A minibinder against an Arthrobacter isochorismatase family protein

A lone tryptophan, the only one in the target sequence, sat on a helix beside a set of largely hydrophobic strands. It marked one side of the site that a 66-residue minibinder was designed to recognize on an isochorismatase family protein from an unclassified Arthrobacter. All structures and binding effects described here came from computation, and none should be taken as an experimental result.

Target sequence: MRGEHRGPADALAGHRPSHRFRPPRFDHAFFPLHPNNPGSAFKDIITGTPDLLVRKNVNSSFHGTPDLHAWLQENDIRELVVCGITTNHCCETTARVGGNLGYRVYFPLDATHTFDRTDPDGQNIPAAVLSRISGVNLHEEFATVVTTSDLLERSTQIPAR

Starting binder: MRRRRFEFRVRRDPDNPNAFYIDVYDLDDDGDEYPIRVFYGDDNPVIFDDDDDNLVVILAFPRRRR

Modelled complex:
Amino acid sequence: MRGEHRGPADALAGHRPSHRFRPPRFDHAFFPLHPNNPGSAFKDIITGTPDLLVRKNVNSSFHGTPDLHAWLQENDIRELVVCGITTNHCCETTARVGGNLGYRVYFPLDATHTFDRTDPDGQNIPAAVLSRISGVNLHEEFATVVTTSDLLERSTQIPAR
Amino acid sequence: MRRRRFEFRVRRDPDNPNAFYIDVYDLDDDGDEYPIRVFYGDDNPVIFDDDDDNLVVILAFPRRRR
């Protein structure tokens, strides 16, 4: 666990009353009601890596709690990488909103995942098609579509802090 | 369509200390795994978005912070 090298896990556990690190549905939300999954262990892993935990009930991470936009501005952050699941819903929506808010958003398609979906006529649309189209919709309009290899090269090429 | 249930496990990339994987298990499809590789440095804030049907990970690139 990479984030565990910094006592953030312990600090995040200490911040639960302050509402900044309270995961809204962590009690098995990611482990959908798995009764034997130690939710606290997963929370420790998650809180060990994140500097902010956002709760939302819509697709945009910017429309959750705490206020992600305000937090990013407070920390003078203008560049974001959006990863996760699903490519064409929460990831794409968050990238679109981030782009509209003026962030430079990088969208590594290979660090996202989605699933087949049925269109309104009942036809199956493969996940790969949905993923590709999400990239098309985002690229150079809301985000810069890249690969994880591109991001790795960017990380190694960025000057020391 | 239907809500999917996932389990997420974070693990370090053994070949790159600035990266981690999120292993995603689809609990509704026999636990199929979808590894997502994410980059992280000590100076790159990591934001998680916690919801029932998704996980969004946002990496922030701050401008020269101390």

The starting binder was modelled with its fourth strand hydrogen bonded to the backbone of target D51, L52 and V54, and its fifth to that of target E79, V81, C83 and I85. Binder I47 rested against the tryptophan, W71, while binder D49 and D51 formed salt bridges with target K56. Each candidate carried changes to the binder and was compared with the baseline, the best design up to that point.

For V24T with D52N, the predicted verdict on binding was neutral, and the baseline stayed. Threonine has nearly the shape of valine, and it lay against target I85 as the valine had. Binder position 52, in a loop, made no lasting contact as either residue, which may be why its charge seemed dispensable.

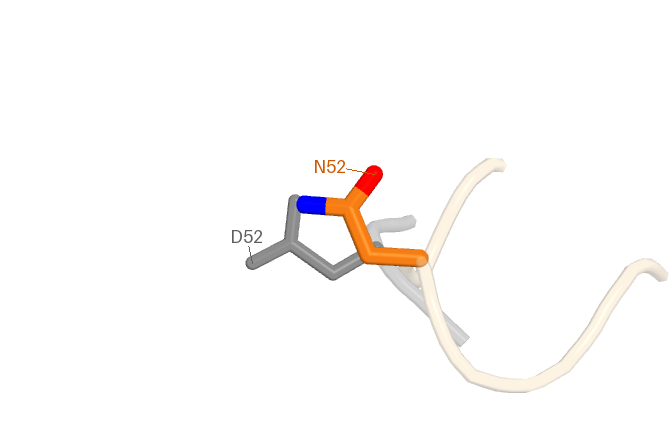
D52N, with no target residue near enough to draw; close-ups show the old side chain in gray, the new in orange and target residues in blue. In every panel, a dashed line is a polar contact in that particular model; the text follows the consensus of the predictions, so the two can differ.

When F6V, E7D, D51P and L55I were introduced, the forecast was impaired binding, and they were discarded. No reliable pose emerged. In the baseline, binder F6 had touched target F115, D51 had paired with target K56, and L55 had bonded to the backbone of target I85. A smaller side chain at 6 or a strand-disrupting proline at 51 could have been responsible.

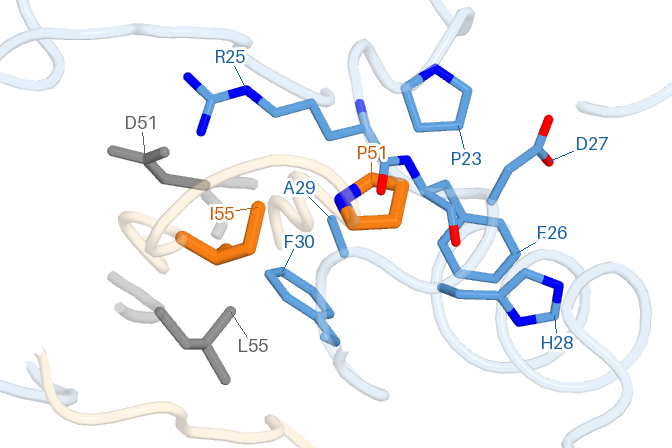
L55I and D51P, with target P23, R25, F26 and F30 among the residues drawn.

Computed for I47W with N54L was weaker binding, so neither was kept. The model could not place this candidate with confidence. Binder I47 had fitted among target L52, L68 and W71, where an indole may have been too bulky, although the loss of the polar N54 beside target I85 and C90 could also have mattered.

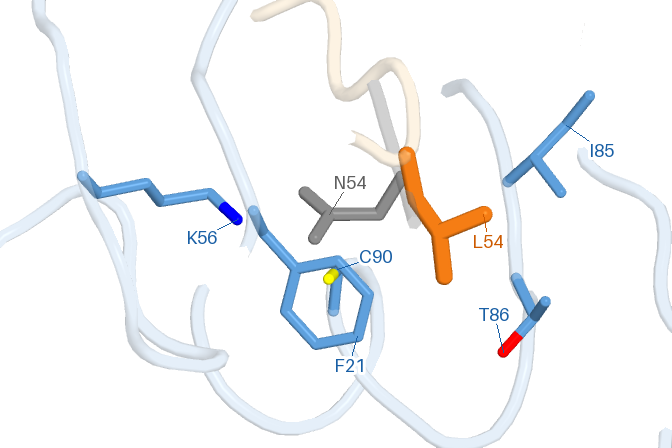
N54L, shown with target F21, K56, I85, T86 and C90.

Binding after D51Y and V56A was predicted to be weaker, and the baseline stood. Tyrosine removed the charge that had paired with target K56, and alanine shortened a side chain that had leaned on target C90. With the pose uncertain, neither change could be singled out.

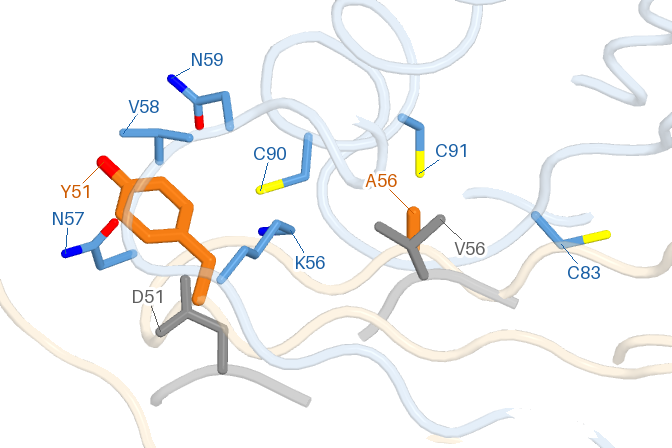
D51Y and V56A, shown with target K56, N57, V58, C83 and C90.

Where R4I, E7I, I58M and P62Y were made, modelled affinity slipped, and the set was dropped. Binder R4 had lain against target F115 and I58 against target L80, whereas E7 and P62 had made little or no contact. Flexible methionine may have supported the fifth strand less well than branched isoleucine, but there was no dependable pose in which to check.

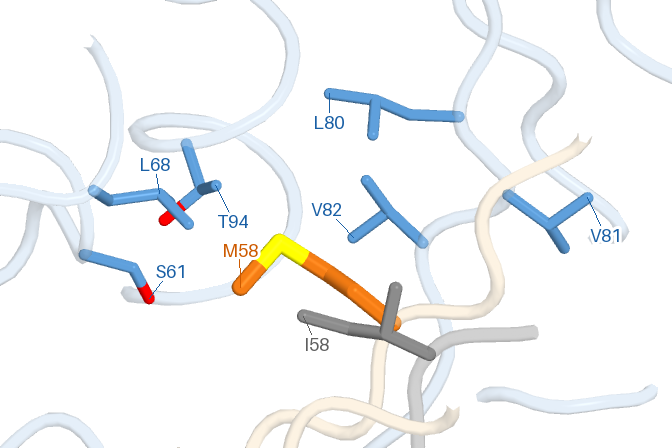
I58M, shown with target L68, L80, V81, V82 and T94.

F8Y appeared in the predictions to improve binding, and it entered the baseline. On the binder's first strand, phenylalanine had grazed target F42 and I85, whereas tyrosine grazed target F30 in a shifted pose. Binder P45 also lost its hold on target W71. The gain belonged to a single added hydroxyl, yet the contacts did not explain it.

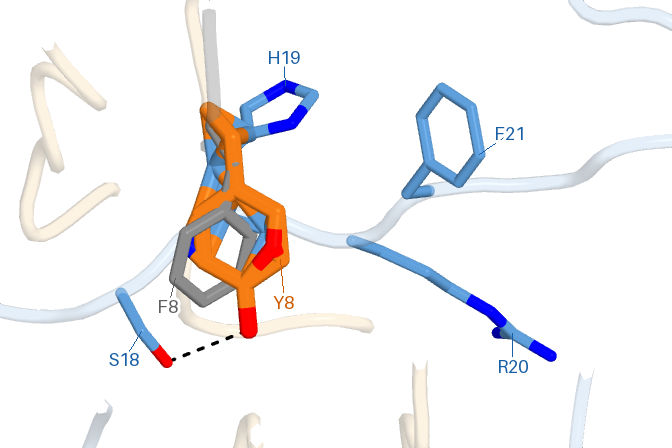
F8Y, shown with target S18, H19, R20 and F21.

Looking at R37M, the computed verdict was unfavorable, and the arginine stayed. This residue of the binder's third strand had only brushed target A111 and T148, but its replacement left no trustworthy pose. Methionine keeps much of arginine's length, so the missing charged, hydrogen-bonding tip was a possible cause.

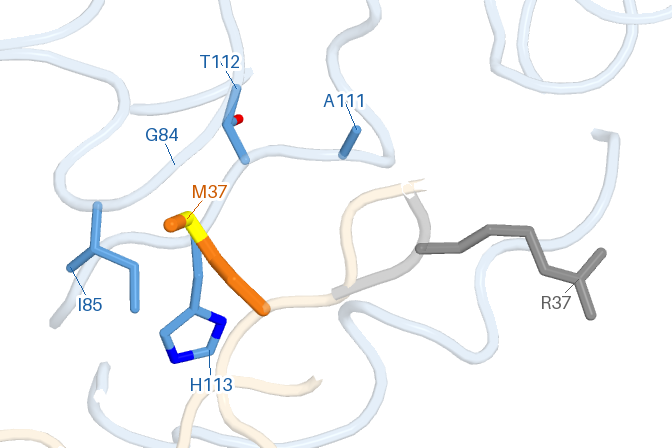
R37M, shown with target G84, I85, A111, T112 and H113.

With V24N, F48M, V56L and R63V introduced, the prediction was a severe impairment, and all were rejected. Each altered a contact residue: binder V24 had met target I85, F48 target P50, V56 target C90, and R63 target D76. No convincing pose remained, and several smaller disturbances may have added up.

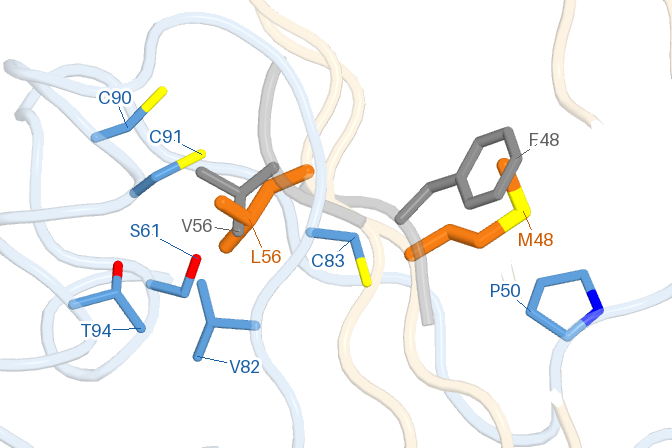
F48M and V56L, shown with target P50, V82, C83, C90 and C91.

The calculation for Y40H, F48M, D51M and R65P gave weaker binding, leaving the baseline in place. Binder M48 preserved the phenylalanine's contact with target P50 and its backbone bonds. M51 exchanged the salt bridge for packing against target K56, N57 and V58, while H40 skimmed target L152 and S155 and position 65 stayed free. Extra contacts evidently did not guarantee a better design.

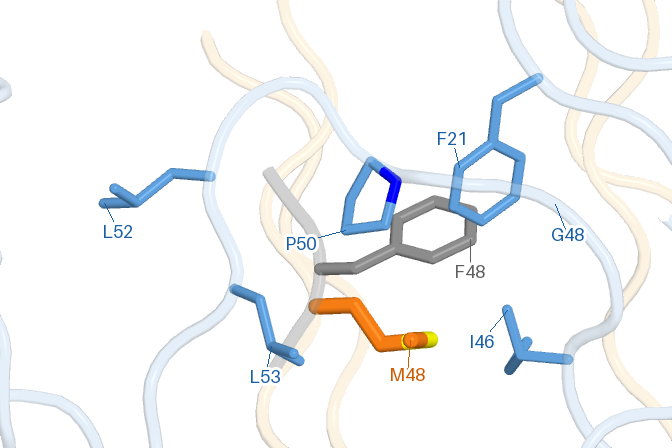
F48M, shown with target F21, I46, P50, L52 and L53.

Predicted binding after Y8F, E33P, D49P and D50L was weaker, and none was adopted. The candidate, which had no well-defined pose, undid the earlier gain at binder position 8 and put prolines into strands, where their missing amide hydrogen can interrupt pairing. It also gave up D49, which had formed a salt bridge with target K56 and a hydrogen bond with target S61.

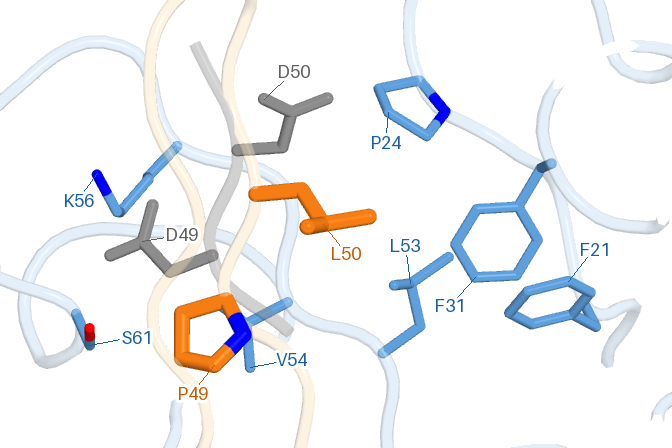
D50L and D49P, shown with target L53, V54, K56 and S61.

Where R37V was made, computed affinity fell, and the change was set aside. Valine still brushed target A111 but no longer reached target T148, and neighboring binder I36 lost its packing on A111 as the pose moved. Both a long and a short nonpolar replacement had now fared poorly alone, suggesting that arginine's polar end mattered.

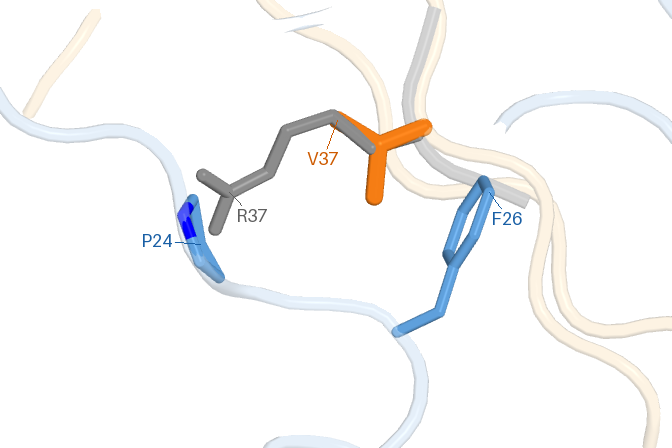
R37V, shown with target P24 and F26.

F20Y, V46W, I47V and F61H together appeared to impair modelled binding and were not retained. Binder Y20 reached target I46, and W46 reached target P50 with its backbone bonds intact. However, the shorter V47 lost target W71, H61 stopped packing on target E79 and V81, and D49 drew away from target S61. These losses may have outweighed the gains.

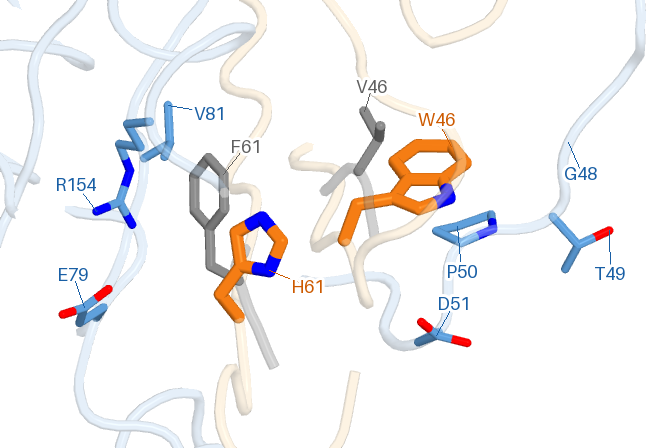
V46W and F61H, shown with target P50, D51, E79 and V81.

For D32N, the verdict on predicted binding was neutral, so the baseline was unchanged. Neither side chain held on to the target from this place on the binder's third strand. A shift in pose brought binder R4 against target F115 and gave V10 a backbone bond to target I46, without clear benefit.

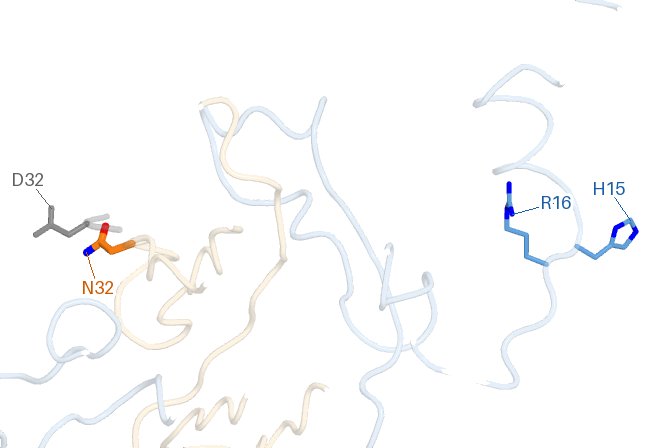
D32N, shown with target H15 and R16.

When N44S, P45L, L59V and F61R were introduced, the forecast was a large improvement, and this candidate became the baseline. Binder P45 had rested only on target D51, but leucine also reached target W71, N75 and I77. Filling that partly hydrophobic patch was a plausible source of the gain, though the changes were not separated. S44 remained peripheral, V59 kept its backbone bond to target V81 while losing the packing, and R61 retained only glancing contacts around target E79. Elsewhere, binder R5, V24 and I36 gained target F115, H113 and T112, respectively.

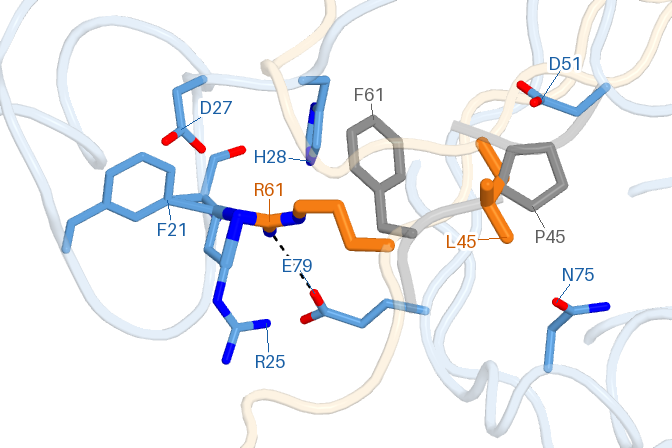
F61R and P45L, with target D51, N75 and E79 among the residues drawn.

Computed for D50V with D51Q was tighter binding, and both were carried forward. Binder V50 lightly touched target P23, L53 and V54, nonpolar neighbors that may have suited it better than an aspartate. Q51 stayed near target K56 without the salt bridge, so that bridge was not indispensable, despite the earlier setbacks involving this position. Binder R61 also gained a backbone bond to target E79, and the contacts around target F115 were rearranged.

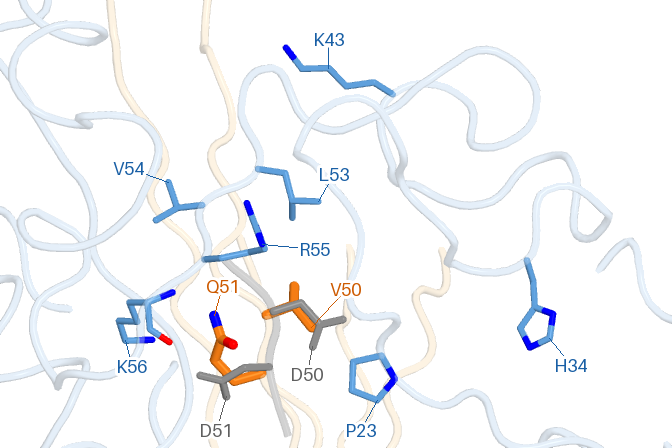
D50V and D51Q, shown with target P23, L53, V54, R55 and K56.

Binding after R12T, I22V, F39P and V46F was predicted to be stronger, and the changes joined the baseline. Binder F46 packed on target F26, an aromatic partner the valine had not reached, and added a backbone bond to target L52. P39 took over the contacts with target T148 and L152 and added L151. T12 made no steady contact, and V22 lost target F42. In the adjusted pose, binder R37 hydrogen bonded to target T148 and N16 met target L152, while R61 lost its backbone bond. The credit could not be divided among the changes.

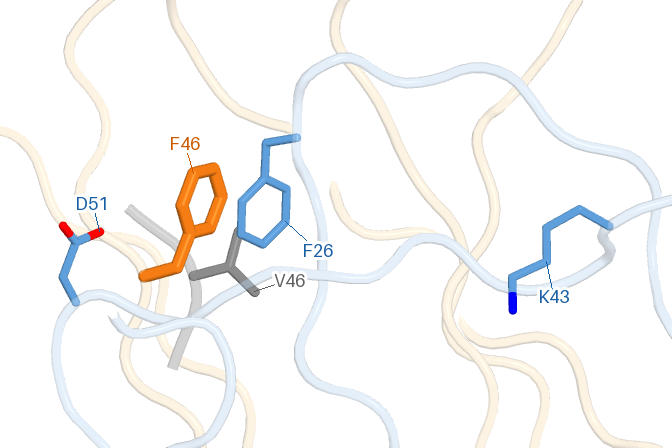
V46F, shown with target F26, K43 and D51.

That candidate was the best overall, with a confidently modelled interface and predicted binding far better than at the start. It carried F8Y, R12T, I22V, F39P, N44S, P45L, V46F, D50V, D51Q, L59V and F61R.

Final binder: MRRRRFEYRVRTDPDNPNAFYVDVYDLDDDGDEYPIRVPYGDDSLFIFDVQDDNLVVIVARPRRRR

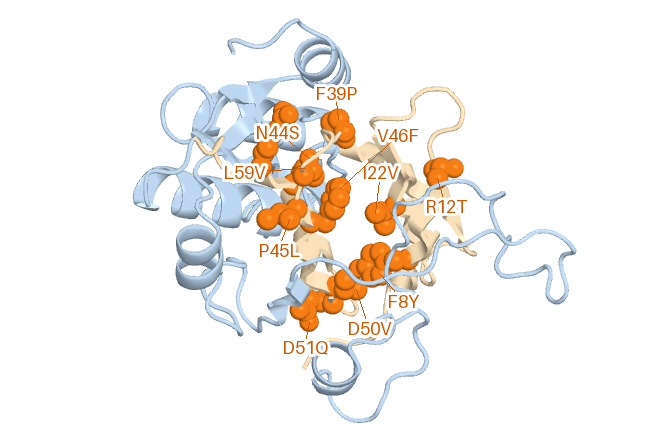
The whole final complex, with the target in pale blue, the binder in pale orange and side chains that differ from the start as orange spheres.

The predictions favored a binder that paired backbones with the target, using positions 46 and 48 against target D51 to V54, and 55, 57 and 59 against target I85, C83 and V81. Hydrophobic side chains accompanied that pairing: leucine at 45 and isoleucine at 47 against target W71, phenylalanines at 46 and 48 against target F26, and valine at 56 and isoleucine at 58 against target C90 and L80. Binder F6 and Y34 covered target F115, and compact P39 met target L151 and L152. The favored polar residues were aspartate at 49, for target K56 and S61, and arginine at 37, for target T148 and S149. Tyrosine was preferred to phenylalanine at 8, while positions 32 and 52 tolerated the loss of their charge.

The predictions weighed most directly against nonpolar replacements for binder R37. They also discouraged resizing I47 or V56 and placing proline at 49 or 51, although that evidence came only from combined changes.